User: A loop tyrosine stands out in this site on NrdI, the class Ib ribonucleoside-diphosphate reductase assembly flavoprotein from Bacillota. How does a 67-residue minibinder fit around it?

Target: MLIVYMSLVGNTRRFVEKLGLPSLEITDHNAFTTVDQPYLMIVPTYEIEVTDIMNDFIETGDNLSYCQGVIGGGNLNFNDLFCFTAKDLAMDYDLPLLHTFEFMGNSHDVEKVKELAKEIEESTSIQRTK

Starting binder: QRRRRYLSEERRILLRLIVKIDKMMADETDEIIALFEDDDDDDDDEIIKLLRKYSAKKIAKLLKELQ

Predicted complex (target, then binder):
Amino acid sequence: MLIVYMSLVGNTRRFVEKLGLPSLEITDHNAFTTVDQPYLMIVPTYEIEVTDIMNDFIETGDNLSYCQGVIGGGNLNFNDLFCFTAKDLAMDYDLPLLHTFEFMGNSHDVEKVKELAKEIEESTSIQRTK
Amino acid sequence: QRRRRYLSEERRILLRLIVKIDKMMADETDEIIALFEDDDDDDDDEIIKLLRKYSAKKIAKLLKELQ
């Protein structure tokens, strides 16, 4: 399972590194890159002016059709703003919000995302076989 | 596509502060992680607890400065 993500201060990058899955970091320099395989999107929580490179990415080519869901990182001190970037992306593009975590995540968050990635791959393979 | 909704003044201020808080936290994040050099899974929960605590202090400080 490919992981497509962005990171401003390193929290999201540290989480993605703990997953040990193939990954693509989106920046201002590669936001219009296309992918040709299923992926999970992992995003931190910031105002749109910071995170809109992820909107640019998902709207490029067929990238939306390959996205299997959104995972959000945030800070619970911001209360009802917790993970609003992931929530907005999921709502705006009609994608499942699969998981949320704080800062760089804990071992439970890592295990949960690995389980989701495996389940999604197995479900897709079963459908294609039939 | 990109949502813009009327928000309370407090919520708009908090949205702008999220970037600033995380940038202020960057050095402390590195220092806290360095204190937990062994790869113990229980350390991640302690790291997160400390980051939440320091983040809350910085948020409170910045909100006082806006008064």

Advisor: All structures and binding effects here are predictions, with no binder ever made or assayed. The tyrosine is target Y46. The binder's second helix lies across it and target F78, L81 and F84, while the third follows target E102 through S107. Each round makes replacements in the parent sequence, the best design so far, and they carry forward only if predicted binding improves.

User: What do I18Q and V19T do in the second helix?

Advisor: The variant is expected to be a stronger binder, and becomes the parent sequence. Q18 keeps isoleucine's contact with target F78 but leaves Y46, which T19 now only grazes. Binder L15 moves from target L81 to Y46 and E47, and binder L7 meets target F84. Polar side chains may suit this partly polar loop surface, though neither replacement is isolated.

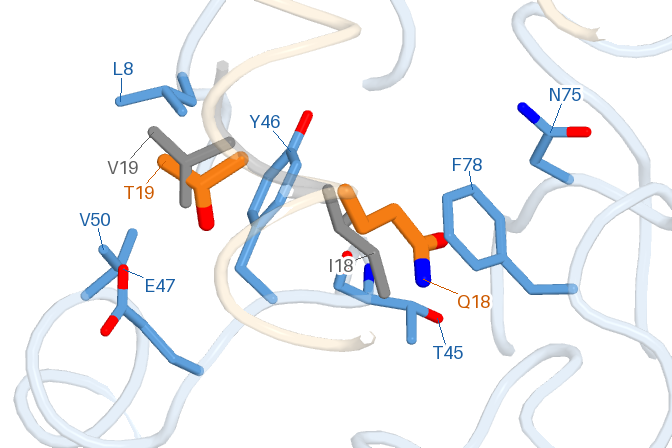
I18Q and V19T near target Y46, E47 and F78, with old side chains gray, new ones orange and target residues blue. Only one of the repeated predictions is pictured each time, with dashes for its possible hydrogen bonds; the text goes by what most predictions agree on, which may be fewer bonds.

User: How about Q1H at the N-terminus with I59W in the third helix?

Advisor: This is expected to be a weaker binder. I59 rests against target N77 and F78, whereas tryptophan keeps only F78, perhaps because its rings fit that loop poorly. Binder position 1 makes only glancing contact either way.

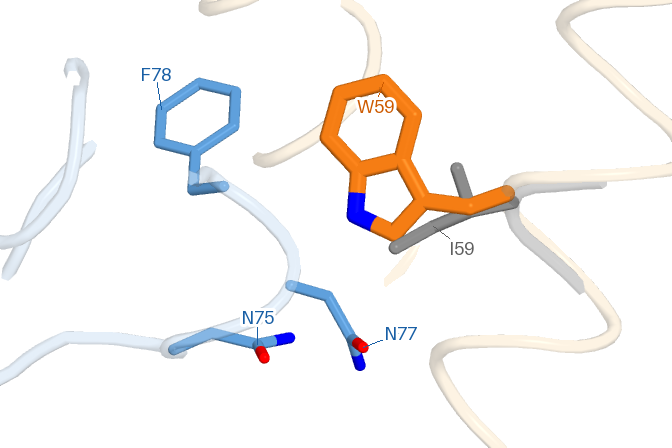
I59W beside target N77 and F78.

User: And R4N in the first helix, with D45N and R52G in the third?

Advisor: A much weaker binder is expected. The variant cannot be placed reliably, so only the old contacts offer clues. D45 hydrogen-bonds to target N106, and R52 has a backbone hydrogen bond with target N77 and a salt bridge to E102. Losing that bridge and putting glycine in a helix could both hurt.

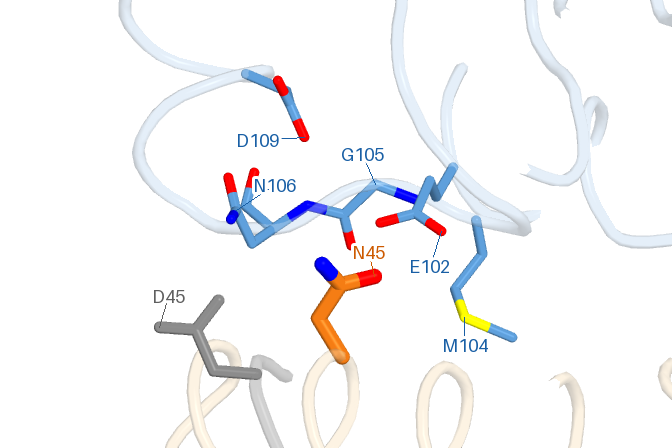
D45N, laid onto the parent sequence's pose, near target E102 and N106.

User: What about R3L and R4Y in the first helix?

Advisor: The pair is expected to make a stronger binder, and both carry forward. R3 leans on target D92, while R4 has no consistent partner. In their place, L3 nestles among target F84, K87, D88 and M91, with a backbone hydrogen bond to D88, and Y4 covers target I48 and F84. Burying this largely nonpolar patch plausibly explains the gain.

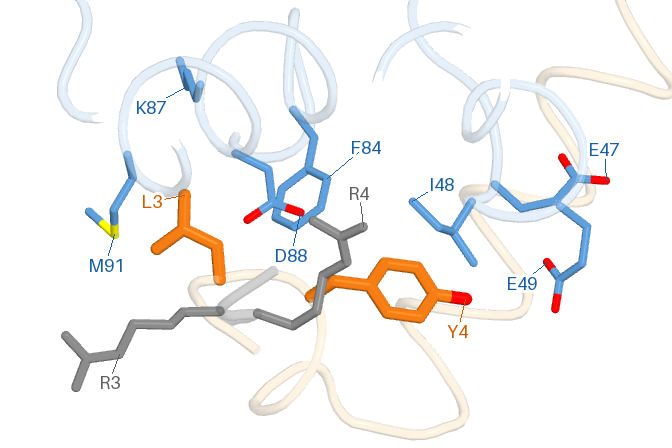
R3L and R4Y near target I48, F84 and M91, with the old binder laid onto the new pose.

User: Suppose two aspartates lengthen, with D22E and D41E?

Advisor: Expect a weaker binder. In the second helix, E22 still touches target V9 and hydrogen-bonds to Y46. In the third, E41 stays against target S107 but approaches E111, so repulsion between like charges may contribute.

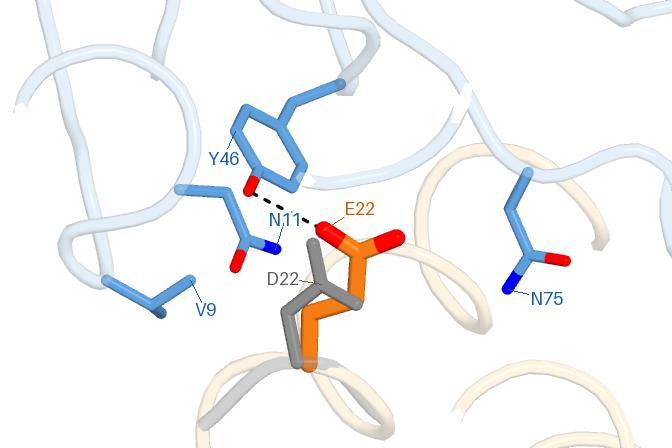
D22E beside target V9 and Y46.

User: What comes of R2Q, R16K and D22F?

Advisor: That design is expected to be a far weaker binder. F22 adds contacts with target N75 and F103 but cannot make aspartate's hydrogen bond to Y46. Q2 shifts from target M91 to D92, and K16 stays on target E47. The added packing may be a poor exchange for the polar bond, although three replacements share the result.

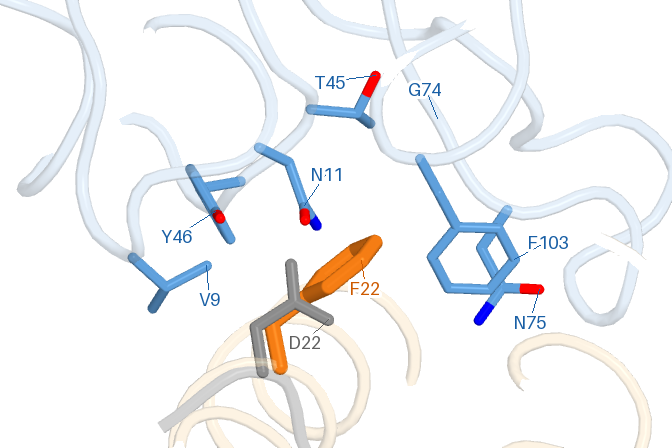
D22F among target V9, Y46, N75 and F103.

User: How does a round with L15Y and D45Q go?

Advisor: It is expected to give a weaker binder. Y15 hydrogen-bonds to the backbone of target I48 but loses leucine's contact with Y46, and Q45 gives up the bond to target N106. Binder Y4 also leaves target I48 and F84, suggesting that the bulkier side chain at 15 disturbs the first helix.

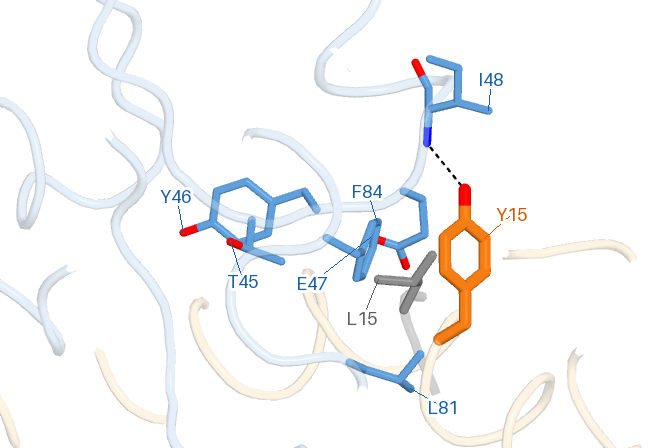
L15Y near target Y46, E47, I48 and F84.

User: And L7N, in the loop after the first helix, with D44L in the third?

Advisor: The expectation is a weaker binder. N7 loses leucine's hold on target F84. L44 still touches target K18 and N106, but an uncharged side chain cannot keep the salt bridge to K18. Either loss could matter, as could binder L3 slipping off target M91.

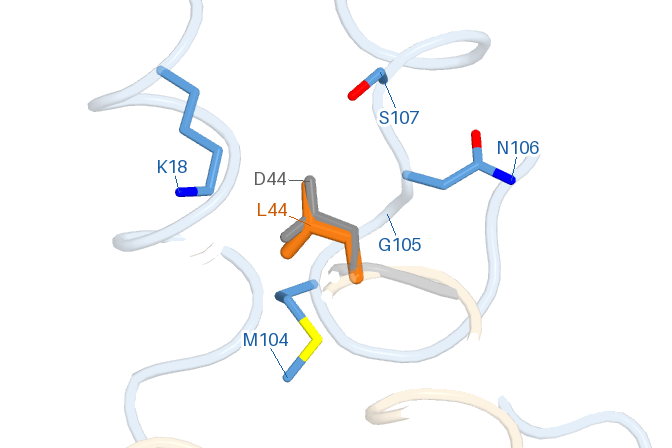
D44L beside target K18 and N106.

User: What happens with L3K, L17M and Q18D?

Advisor: Together they are expected to produce a much weaker binder. K3 abandons the patch that leucine fills around target F84 and M91, and binder Y4 loses its packing too. M17 and D18 both remain on target F78. A charge at binder position 3 probably suits that patch badly, but its effect is not isolated.

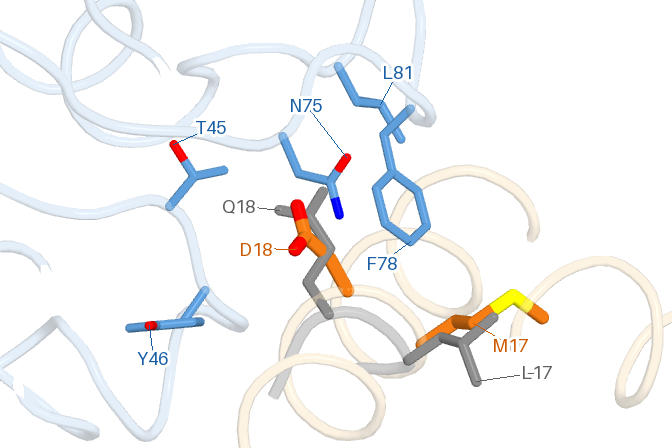
Q18D and L17M near target Y46, F78 and L81.

User: What about L15R with I47V?

Advisor: This variant is expected to be a weaker binder. R15 leaves target Y46 and E47 and forms a salt bridge with D88, while binder L3 loses its backbone bond to that same aspartate. V47, in the third helix, stays on target M104. The new bridge may come at the first helix's expense.

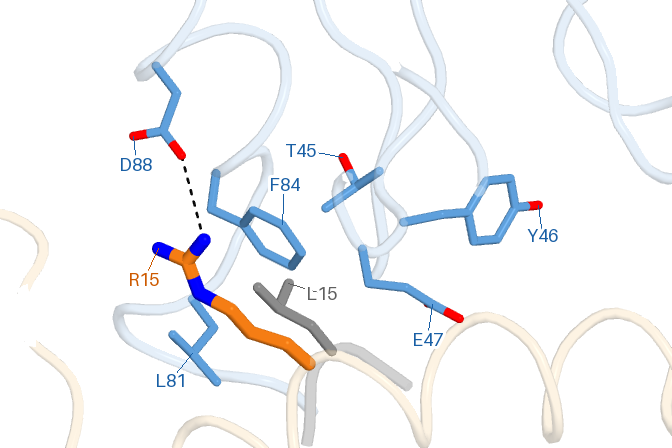
L15R near target L81, F84 and D88.

User: Where do D22Y and I59M lead?

Advisor: They are expected to make a weaker binder. Y22 lies against target V9, Y46 and F103, yet despite its hydroxyl it does not keep the hydrogen bond to Y46. Binder L15 also loses contact with that tyrosine. M59 retains target N77 and F78, so the ring at binder position 22 seems the likelier cause.

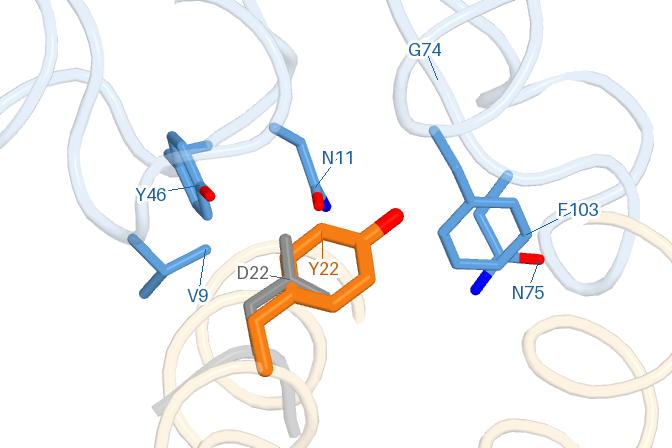
D22Y near target V9, Y46 and F103.

User: How do Q1G, R11Q and D44E fare?

Advisor: They are expected to yield a stronger binder, which becomes the parent sequence. Where Q1 only brushes target D92, G1 makes backbone hydrogen bonds to D88 and D92, perhaps helped by glycine's flexibility. The longer E44 keeps the salt bridge to target K18 and adds a hydrogen bond to the backbone of S107, a serine that binder D41 now bonds with too. Q11 stays on target L81 but loses arginine's bridge to D80, a cost the gains apparently outweigh.

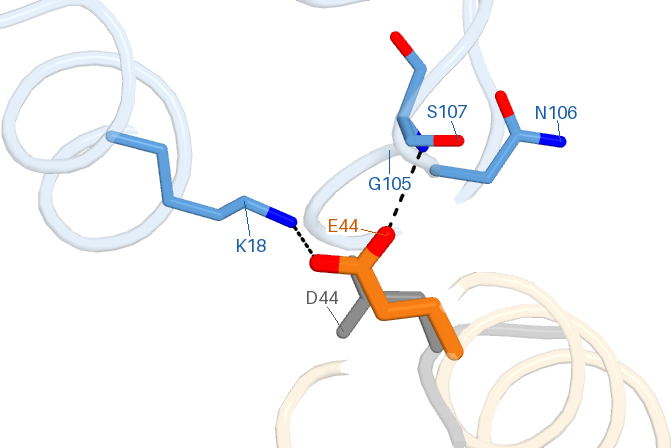
D44E beside target K18, N106 and S107.

User: What if L15Y comes with D45E and A56E?

Advisor: The result is expected to be a weaker binder. This time Y15 keeps leucine's contacts and adds hydrogen bonds to target T85 and the backbone of Y46. In the third helix, E45 preserves the bond to target N106, and E56, like alanine, only skims target N77. However, binder Q11 leaves target L81, and binder Y4 again comes off target I48 and F84. Both variants with tyrosine at 15 lose that Y4 packing, which may be worth more than the new bonds.

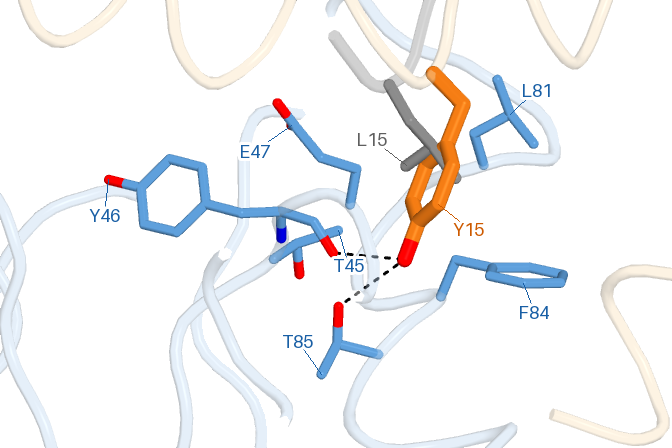
L15Y near target Y46, E47, F84 and T85.

User: And A26Q with E31Q, farther along the second helix?

Advisor: Binding is expected to be about the same, so the parent sequence stays. Q26 reaches target V9, where alanine has no lasting contact, while binder position 31 finds no regular partner with either side chain. One added touch at the edge of the interface seems to count for little.

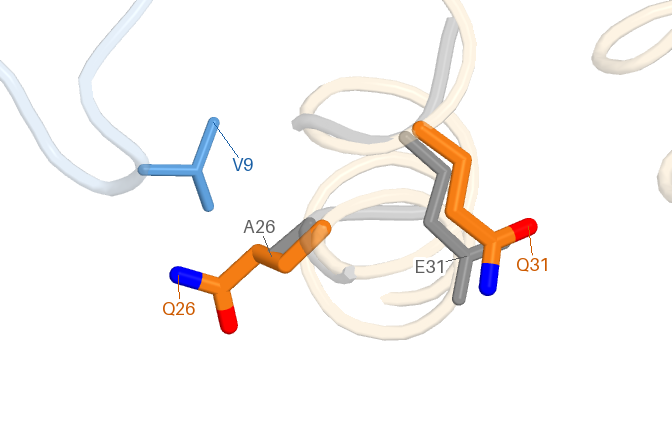
A26Q and E31Q, shown with target V9.

User: What do K20L, D30E and A56G change?

Advisor: The variant is expected to be a comparable binder, and none of the three carries forward. E30 forms the same salt bridge to target R14 as aspartate, suggesting that either length of acidic side chain can reach that flexible arginine. Binder position 20 has no steady partner before or after, and G56 remains at the fringe of target N77.

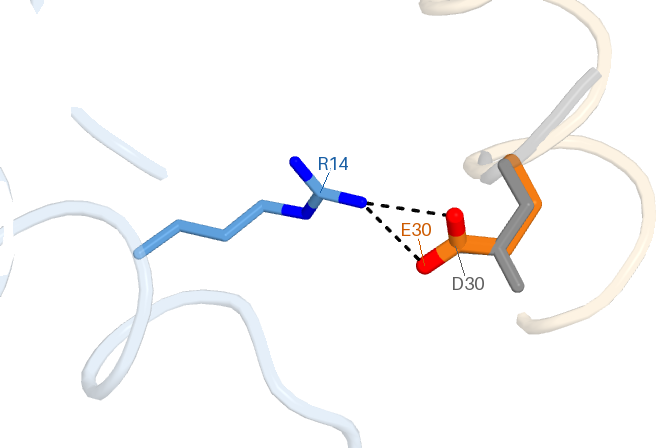
D30E beside target R14.

User: How about L7K with D45T?

Advisor: A weaker binder is expected here. K7 loses the contact with target F84, as asparagine does at that position, and T45 only grazes target N106 instead of hydrogen-bonding to it. Binder G1 also loses its backbone bonds to target D88 and D92, and binder R2 its bond to D88. Leucine against the phenylalanine ring may help seat the whole N-terminal segment, though the two replacements cannot be separated.

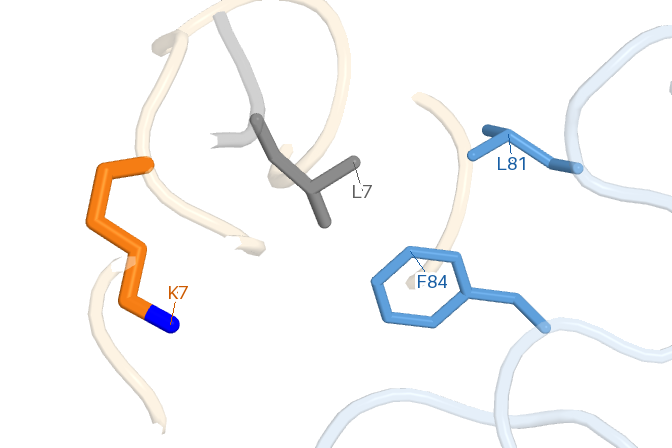
L7K near target L81 and F84.

User: What follows from Y4M and Q18D?

Advisor: This pair is expected to give a weaker binder. M4 keeps target F84 but not I48, whereas tyrosine's broad ring spans both. In the current parent sequence, Q18 lies against target T45, Y46 and F78, and the shorter, charged D18 keeps only F78. Binder T19 gains contact with target Y46 and a hydrogen bond to the backbone of E47, apparently too little to compensate.

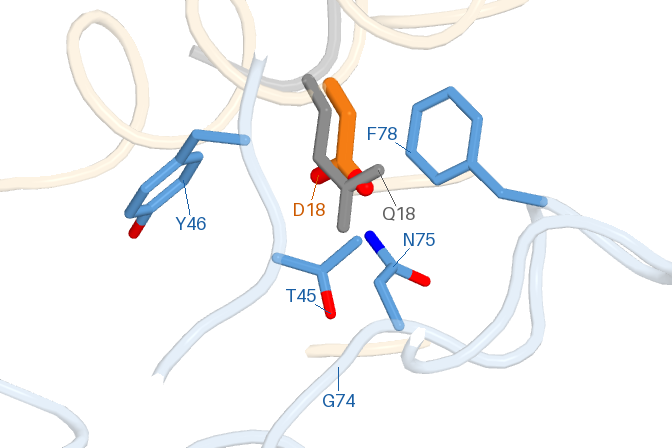
Q18D near target T45, Y46 and F78.

User: Suppose the third helix takes L51I and A56G?

Advisor: It is expected to be neither a stronger nor a weaker binder, and the parent sequence stands. I51 covers target F103 and M104 just as leucine does, and binder I48 picks up a contact with F103. G56 still only brushes target N77. This nonpolar spot seems to accept either branched side chain.

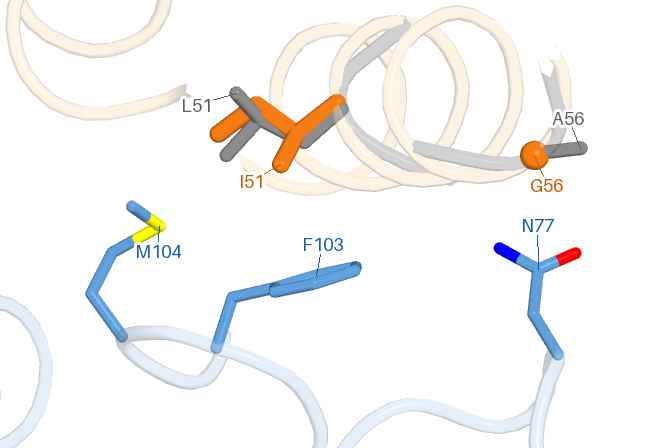
L51I and A56G near target N77, F103 and M104.

User: And L51I paired with A26Q?

Advisor: Expected binding is essentially unchanged, so neither is kept. Q26 again meets target V9, I51 holds target F103 and M104, and binder I48 again reaches F103. These extra contacts bring no clear predicted benefit, in line with the other pairings of each replacement.

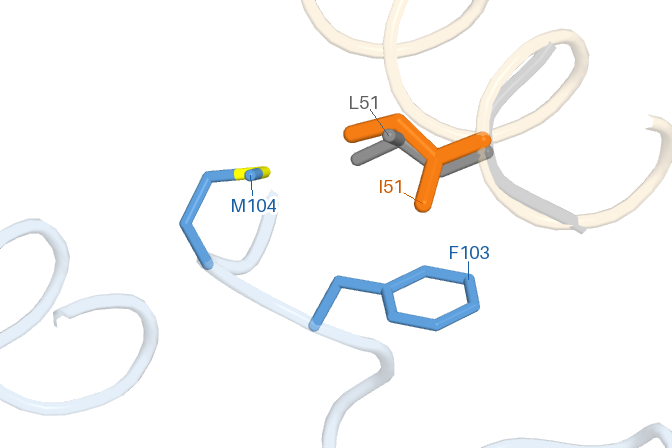
L51I beside target F103 and M104.

User: Which design comes out best overall?

Advisor: The one carrying Q1G, R3L, R4Y, R11Q, I18Q, V19T and D44E. It is expected to be a far stronger binder than the starting design, and its interface is predicted with confidence.

Final binder: GRLYRYLSEEQRILLRLQTKIDKMMADETDEIIALFEDDDDDDEDEIIKLLRKYSAKKIAKLLKELQ

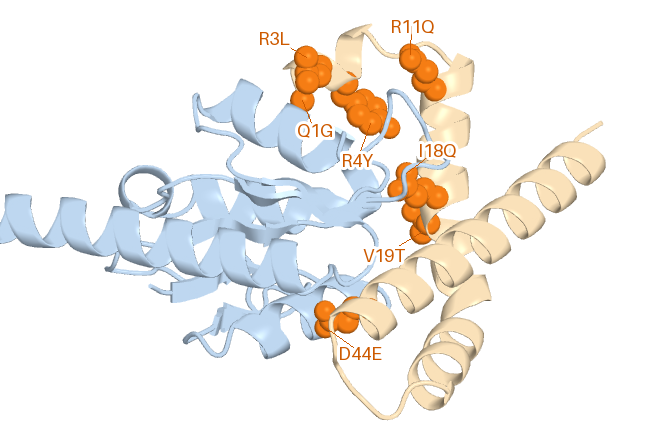
The whole final complex, with the target pale blue, the binder pale orange and side chains that differ from the start as orange spheres.

User: So what does this target want from a binder?

Advisor: The predictions favor nonpolar cover for the patch around target F84, I48 and M91, supplied by binder L3, Y4, L7 and L15, with the backbone of G1 and R2 bonding to target D88 and D92. Around target Y46 and E47, they favor polar side chains: glutamine at binder position 18, threonine at 19 and a short, hydrogen-bonding aspartate at 22.

Elsewhere they favor complementary charges, with acidic binder residues at 30 and 44 facing target R14 and K18, and binder R52 facing target E102. Binder D41 and D45 bond to target S107 and N106. Branched nonpolar side chains at binder positions 48 and 51 cover the stretch from target E102 to N106, and binder I59 covers target N77 and F78.

The predictions disfavor designs with lysine at binder position 3, polar or charged residues at 7, tyrosine or arginine at 15, aspartate at 18, aromatic rings at 22 or glycine at 52. Those replacements all come alongside others, so each warning is an inference. Across the rounds, a new hydrogen bond or salt bridge does not improve predicted binding when the first helix loses its packing in exchange.